User: A lone phenylalanine sits among charged and aliphatic side chains on the strands of the bacterial UPF0235 protein A2V69_00575. How does this nanobody meet it?

Target: MKIFVKAKPKARENKIEKIDESNFIVSVKAAPIKGKANEAIIESLAEYFHVGNSDIEIIRGHKSREKIIEINK

Starting nanobody: QVQLQESGGGLVQAGGSLRLSCAASGNLSSIWKMGWYRQAPGKERELVAGILRNGGTAYADSVKGRFTISRDNAKNTVYLQMNSLKPEDTAVYYCAVIAFVSRDDDSLYLYWGQGTQVTVSS

A model of the two together, with the target as the first chain:
């Protein structure tokens, strides 16, 4: 399943806001350096969807706050 | 307020093509994501295709290779070129837009079109 993510790194809190089934805002405390924000986004989404971190793949936007992410359930 | 005007639906024979269009208008700052969803009778609404303002696209596996999404940012318009249509593509197709309304507000708002019927006969 593919979703669209607006990422907000260096946020005050980690949270996921569902816009709809395919569109999410993901806030993470992690800074956008050395992949730290991406790792936090993957971890947050894995918890939200009840899957492993390996089931979450950033397909596009590794260096962008606008991401397309594959979720393997 | 934001309004979505959809066009291009209709009846077509299997193997045929249709092009859907959706124009967004109203009080908006910028459009983050535009997309197409569909709902067949007795089924849940599903993502067909989406396109981010940075050009990133995603397609449902069932339409990949047959459908192409594109957008014209100057016109705030999204298109769906639907080729090699199958009876299984029969659904109401909805345009969806996620946009910023104000420069002072970092909130994203989801807007839906009213839907356009696509019917693919065998």
């Amino acid at each position: 399943m593919k979703i669209f993510v607006k990422a907000k790194p260096k946020a005050r809190e980690n949270k996921i806001e569902k816009i709809d089934e395919s569109n999410f805002i993901v806030s993470v405390k992690a800074a956008p350096i050395k992949g730290k924000a991406n790792e936090a986004i993957i971890e947050s989404l894995a918890e939200y969807f009840h899957v492993g971190n390996s089931d979450i793949e950033i397909i596009r936007g590794h260096k962008s706050r606008e991401k397309i992410i594959e979720i393997n359930k | 307020q934001v309004q979505l005007q959809e066009s291009g639906g209709g009846l077509v024979q299997a193997g045929g093509s249709l092009r859907l269009s959706c124009a967004a208008s109203g009080n908006l700052s910028s459009i983050w994501k535009m997309g197409w969803y569909r709902q067949a009778p007795g089924k849940e609404r599903e993502l067909v295709a989406g396109i981010l303002r940075n050009g990133g696209t995603a397609y449902a596996d069932s339409v990949k290779g047959r459908f192409t999404i594109s957008r014209d940012n100057a016109k705030n318009t999204v298109y769906l070129q639907m080729n090699s249509l199958k009876p299984e593509d029969t659904a109401v197709y909805y345009c969806a837009v996620i946009a910023f309304v104000s420069r002072d507000d970092d909130s994203l708002y989801l807007y839906w079109g009213q839907g356009t019927q696509v019917t693919v006969s065998s």

Advisor: All structures and outcomes here are predictions, and real binding may differ. Numbering is sequential along each chain, with no antibody scheme.

That residue, target Phe4, is surrounded by the binder's Trp32 and Lys33 in CDR1, framework Leu47, and Leu52 and Ala58 in CDR2. From CDR3, Ile98, Leu108 and Leu110 gather around target Ile19. Binder Arg53, Asp61 and Asp106 form salt bridges with target Glu66, Lys2 and Lys8, respectively.

User: What does p.Thr57Val + p.Ala58Asp do in CDR2?

Advisor: The mutant ranks worse than the start. Thr57 only grazes target Arg60 and Ile68, while Ala58 rests against target Lys2, Phe4 and Ile68. A carboxylate may be costly beside those nonpolar surfaces, but the mutant has no reliable pose, and neither swap is isolated.

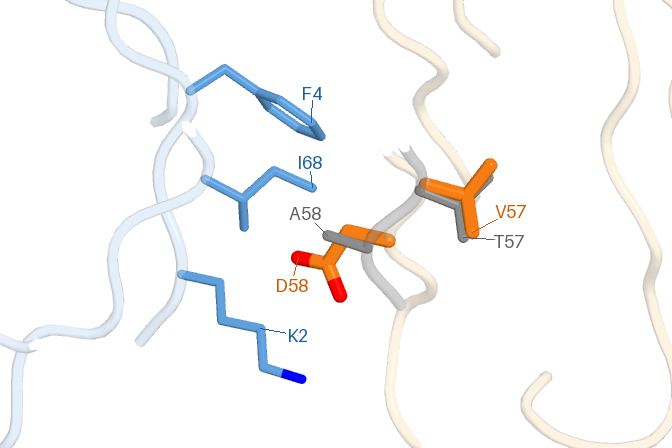
The p.Thr57Val + p.Ala58Asp swaps, old side chains gray and new ones orange, with target Lys2, Phe4 and Ile68 in blue. Throughout, dashed lines are the polar contacts of just the one model drawn; the description keeps to bonds found in a majority of the models.

User: And p.Arg53Trp + p.Leu108Phe, in CDR2 and CDR3?

Advisor: This also ranks worse. Tryptophan cannot keep Arg53's salt bridge to target Glu66, and phenylalanine adds bulk where Leu108 meets target Lys6, Ile19 and Ile25. Either could matter, though the new contacts are uncertain.

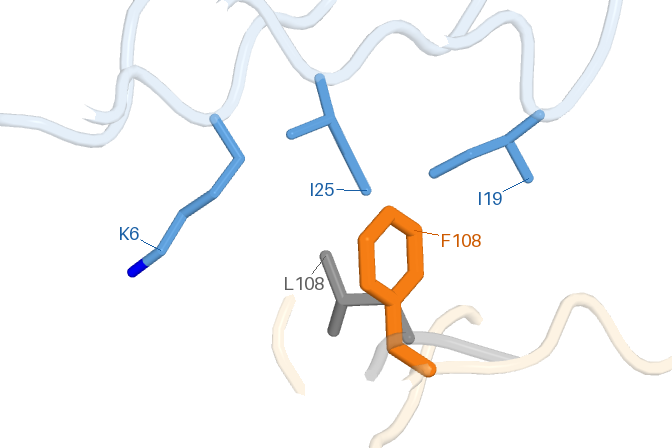
The p.Leu108Phe swap laid onto the earlier pose, with target Lys6, Ile19 and Ile25.

User: How about p.Leu52Glu + p.Tyr59Trp in CDR2?

Advisor: It ranks worse, with no dependable placement. Leu52 lies against target Phe4, Glu66 and Ile68, so glutamate plausibly sacrifices hydrophobic contact while approaching another acid. Tyr59 only brushes target Lys2, but its swap may contribute too.

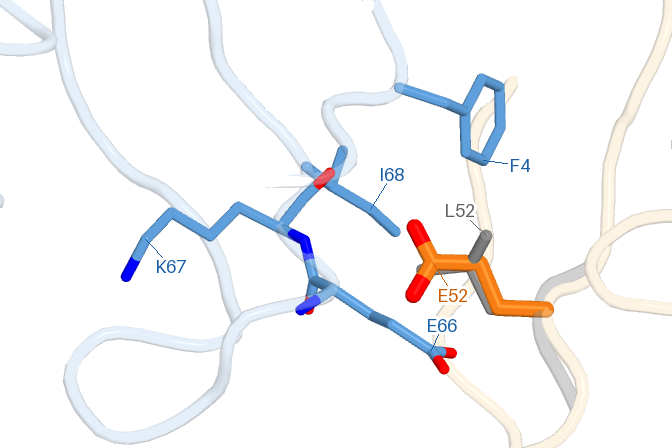
The p.Leu52Glu swap overlaid on the earlier pose, with target Phe4, Glu66, Lys67 and Ile68.

User: What happens with p.Ile98Arg in CDR3?

Advisor: Arginine ranks worse. Ile98 fits against target Ile19 and Asn23, a spot that probably suits a long, charged side chain poorly. The mutant's pose is too uncertain to confirm that.

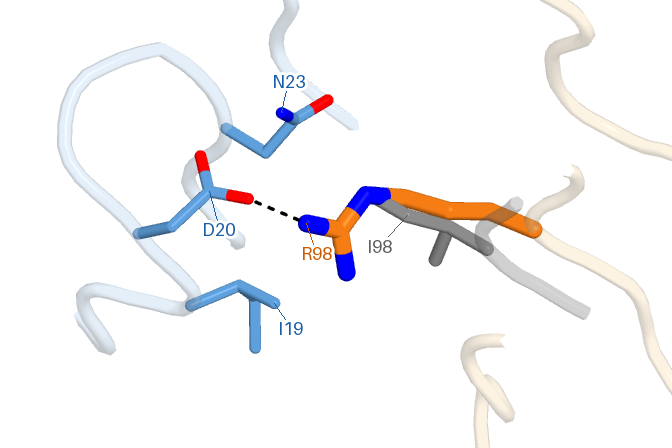
The p.Ile98Arg swap beside target Ile19, Asp20 and Asn23.

User: And p.Leu108Arg, further along that loop?

Advisor: The ranking is about the same, so leucine stays. Arginine keeps the contact with target Ile19, gives up target Lys6 and Ile25, and forms a salt bridge with target Glu17. Binder Phe100 takes over the abandoned contacts, while binder Trp32 loses its hydrogen bond to target Glu66. Gains and losses seem to cancel.

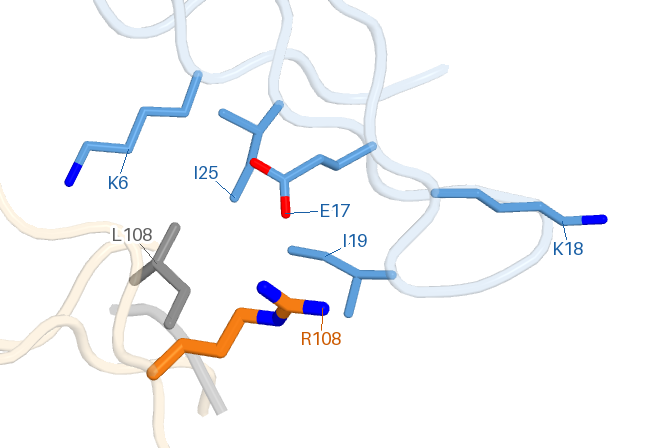
The p.Leu108Arg swap with target Lys6, Glu17, Lys18, Ile19 and Ile25.

User: What about p.Gly56Glu + p.Ala58Ser in CDR2?

Advisor: The pair ranks worse and cannot be placed with confidence. Gly56 scarcely reaches target Arg60 and Ile68. Serine is another polar replacement for the alanine beside target Phe4, which suggests that spot prefers a nonpolar group, although glutamate could be responsible instead.

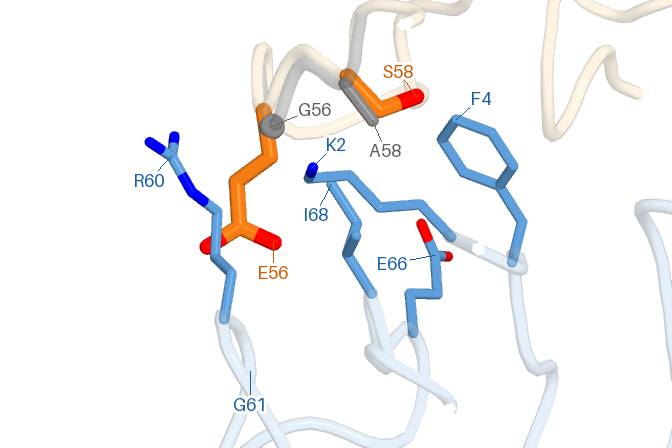
The p.Gly56Glu + p.Ala58Ser swaps laid onto the earlier pose, near target Lys2, Phe4, Arg60 and Ile68.

User: How does p.Gly56Ala fare?

Advisor: It ranks about level and is not kept. The added methyl turns a glancing approach to target Arg60 into a contact, so there appears to be room for a small side chain.

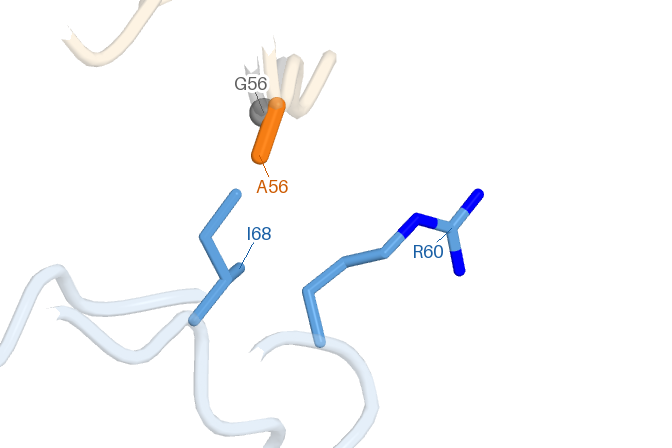
The p.Gly56Ala swap with target Arg60 and Ile68.

User: What does p.Trp32His do in CDR1?

Advisor: Histidine ranks worse. Trp32 spreads across target Phe4, Val5, Lys6 and Glu66, and hydrogen-bonds to that glutamate. A smaller, more polar ring may cover this stretch poorly, though no trustworthy pose emerges.

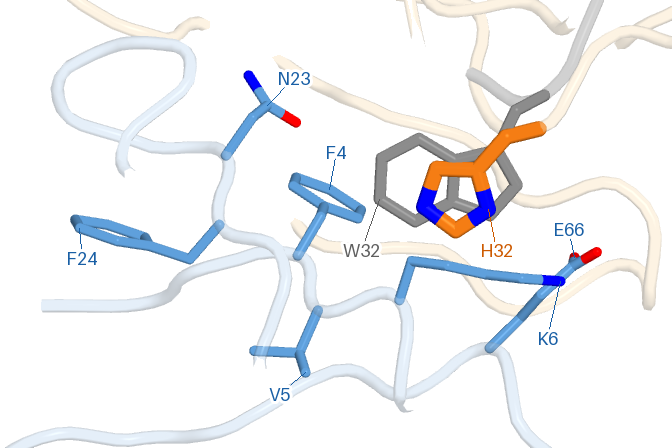
The p.Trp32His swap near target Phe4, Val5, Lys6 and Glu66.

User: And p.Ile98Leu?

Advisor: The ranking hardly moves, and isoleucine stays. Leucine touches the same target residues, Ile19 and Asn23, as might be expected of an equally sized hydrophobic side chain.

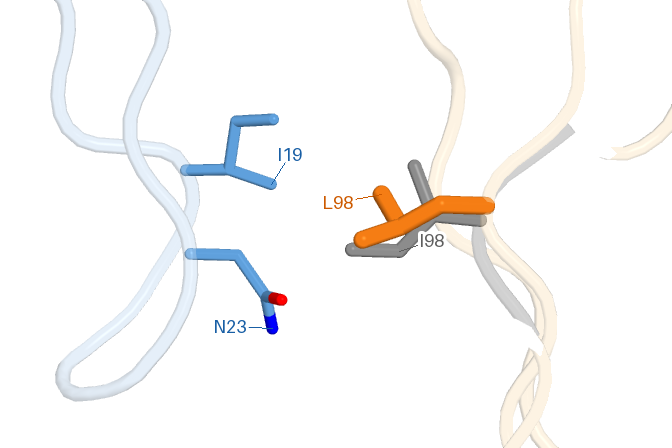
The p.Ile98Leu swap with target Ile19 and Asn23.

User: What about p.Ile98Gln?

Advisor: That mutant ranks far worse and has no reliable pose. Glutamine is close to leucine in size, so the likely trouble is its polar amide where a hydrocarbon meets target Ile19 and Asn23.

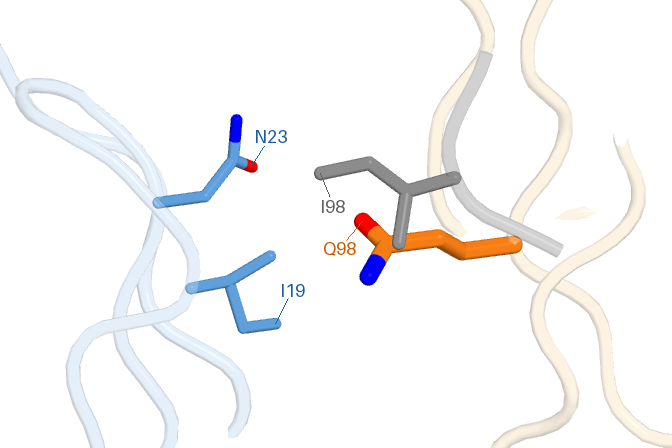
The p.Ile98Gln swap with target Ile19 and Asn23.

User: How does p.Lys33Gln fare in CDR1?

Advisor: It ranks better and becomes the best design so far. Lys33 leans on target Phe4 and Asn23. Glutamine still meets the ring and now hydrogen-bonds to the asparagine, although binder Ala58 loses touch with target Ile68. A neutral amide appears to be a better partner here than a positive charge.

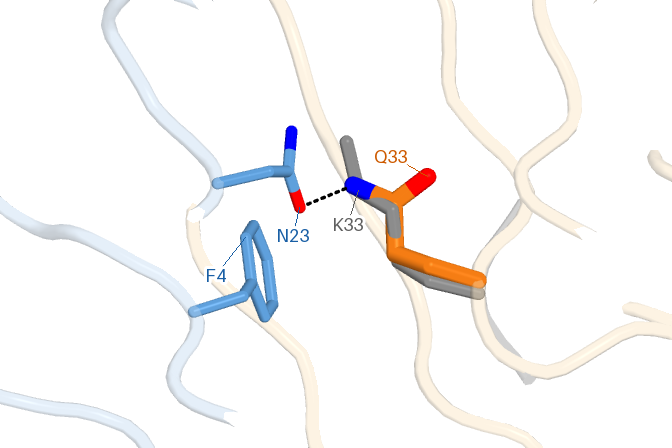
The p.Lys33Gln swap with target Phe4 and Asn23.

User: On that background, what does p.Trp32Phe + p.Ile98Val do?

Advisor: Together they rank better, and both carry forward. Phe32 covers target Phe4, Val5, Lys6 and Glu66 without tryptophan's hydrogen bond, and Val98 keeps target Ile19 and Asn23. Among other shifts, binder Leu52 reaches target Lys67, binder Phe100 reaches target Lys6, and binder Leu110 leaves target Ile19. Smaller side chains that remain hydrophobic may let the surfaces settle together, but neither swap can take sole credit.

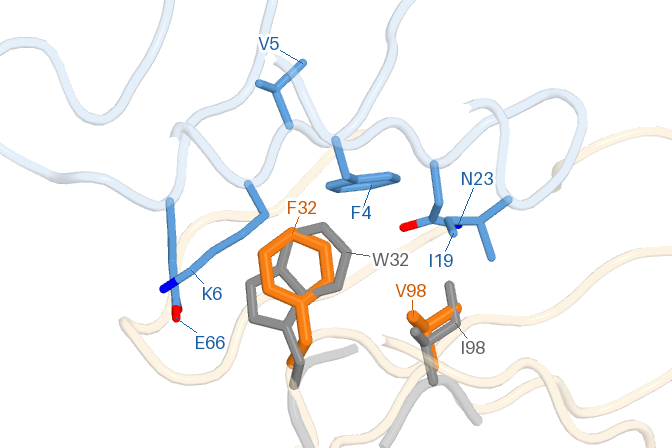
The p.Trp32Phe + p.Ile98Val swaps with target Phe4, Val5, Lys6, Ile19, Asn23 and Glu66.

User: And p.Leu110Pro in CDR3?

Advisor: Proline ranks better and is kept. Leu110 lies against target Asp20, whereas Pro110 meets target Ile19, seemingly a better match for a compact nonpolar ring. Binder Arg45 gains a salt bridge to target Glu21, while target Lys2 gains a backbone hydrogen bond with binder Tyr59 and regains its salt bridge with binder Asp61. These may outweigh the hydrogen bond lost between binder Tyr37 and target Asp20.

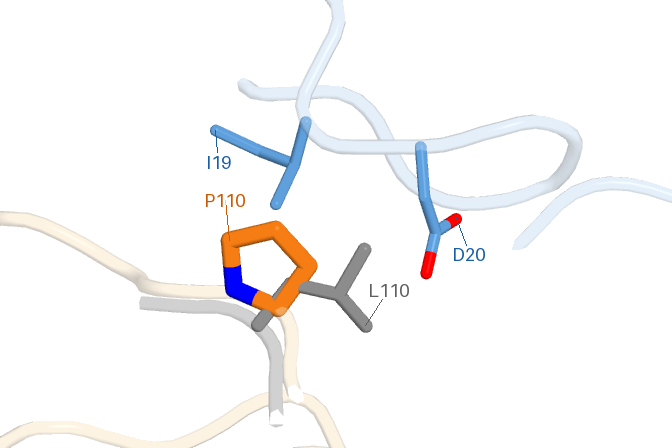
The p.Leu110Pro swap with target Ile19 and Asp20.

User: What happens with p.Tyr59Asp in CDR2?

Advisor: It roughly ties with the best design so far, so tyrosine stays. Both residues make a backbone hydrogen bond to target Lys2, which may explain why the side chain matters little.

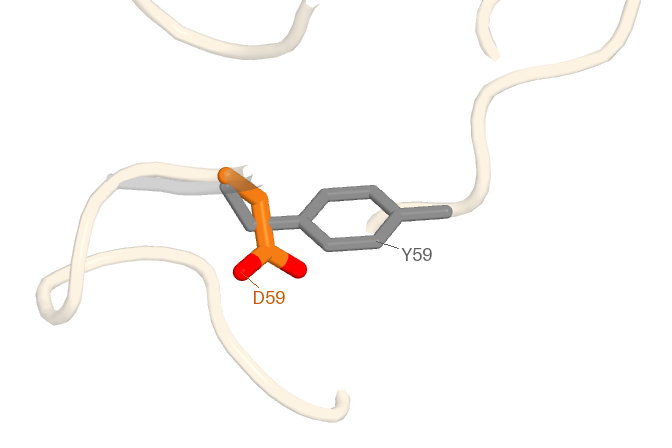
The p.Tyr59Asp swap, with no target residue close enough to draw.

User: What about p.Phe32Trp + p.Gln33Pro?

Advisor: This combination ranks far worse. Phe32 rests against target Lys6 and Glu66, but the restored tryptophan only skims that glutamate. Pro33 keeps target Phe4 and loses the contact and hydrogen bond with target Asn23. The salt bridge from binder Arg45 to target Glu21 also goes. Since tryptophan fits in earlier designs, proline may be distorting CDR1, though its effect is not isolated.

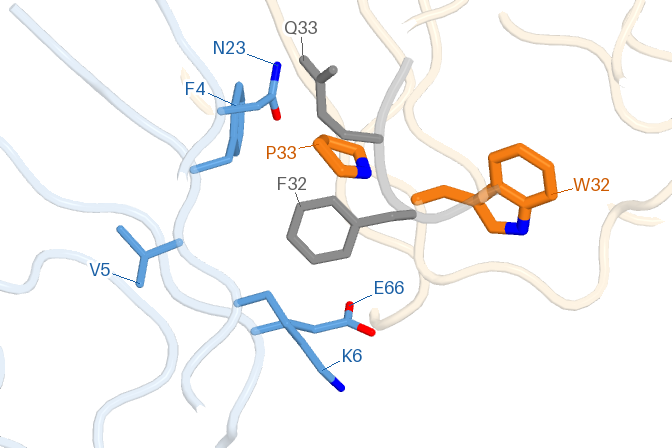
The p.Phe32Trp + p.Gln33Pro swaps with target Phe4, Val5, Lys6, Asn23 and Glu66.

User: How does p.Gly56Asp + p.Arg103Ser fare, in CDR2 and CDR3?

Advisor: The mutant ranks better, making it the best design so far. Asp56 settles against target Arg60, a sensible charge match, though no salt bridge is predicted. Binder Tyr37 regains a hydrogen bond to target Asn23, and binder Leu47 picks up target Lys2 and Ser22, while binder Leu108 leaves target Lys6. Neither Arg103 nor Ser103 holds a steady target contact, so any contribution from that swap is unexplained.

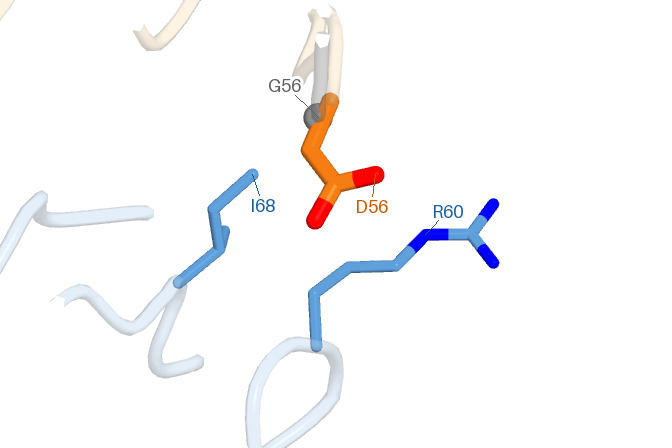
The p.Gly56Asp swap with target Arg60 and Ile68.

User: And p.Pro110His?

Advisor: Histidine ranks far worse, so proline stays. The contact shifts from target Ile19 to Asp20, while binder Leu47 loses target Lys2 and binder Trp112 loses target Asp20. Proline's compact shape or constrained backbone may seat this loop in a way that neither histidine nor leucine does.

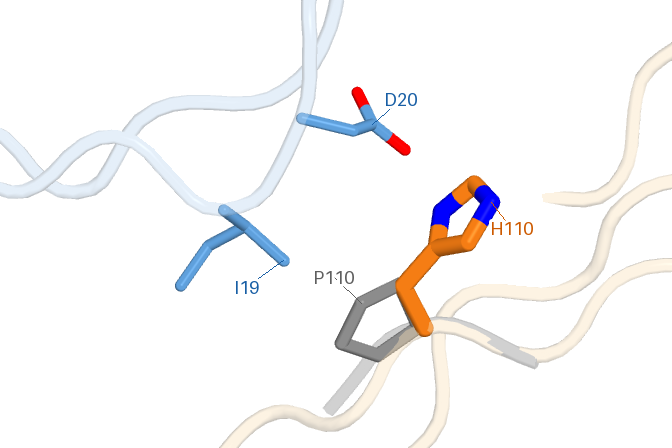
The p.Pro110His swap with target Ile19 and Asp20.

User: Which design comes out best overall?

Advisor: The one carrying p.Trp32Phe + p.Lys33Gln + p.Gly56Asp + p.Ile98Val + p.Arg103Ser + p.Leu110Pro. It ranks far better than the start, and its interface is predicted with confidence.

Final nanobody: QVQLQESGGGLVQAGGSLRLSCAASGNLSSIFQMGWYRQAPGKERELVAGILRNGDTAYADSVKGRFTISRDNAKNTVYLQMNSLKPEDTAVYYCAVVAFVSSDDDSLYPYWGQGTQVTVSS

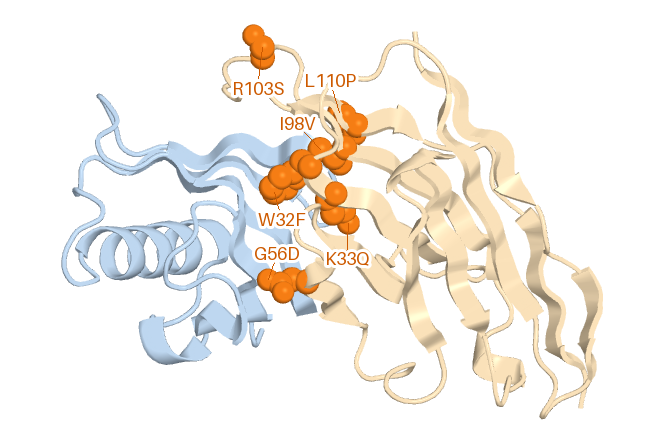
The final complex, target pale blue and binder pale orange, with side chains that differ from the start as orange spheres.

User: So what does this target want from a binder?

Advisor: The predictions favor hydrophobic cover around target Phe4 and Ile19. Near the phenylalanine, that means a nonpolar aromatic at binder position 32, supported by Leu47, Leu52 and a small Ala58, plus a neutral amide at 33 to hydrogen-bond with target Asn23. Near the isoleucine, they favor a compact aliphatic residue at binder position 98 and proline at 110, while 108 accepts leucine or arginine.

Around those patches, the favored design matches charges, setting binder Arg45, Arg53, Asp56 and Asp61 against target Glu21, Glu66, Arg60 and Lys2, respectively.

The predictions argue against arginine or glutamine at binder position 98 and histidine at 32 or 110. Less firmly, because the evidence comes from paired swaps, they also discourage proline at 33, an acid at 52, polar groups at 58, and bulky aromatics at 53 or 108.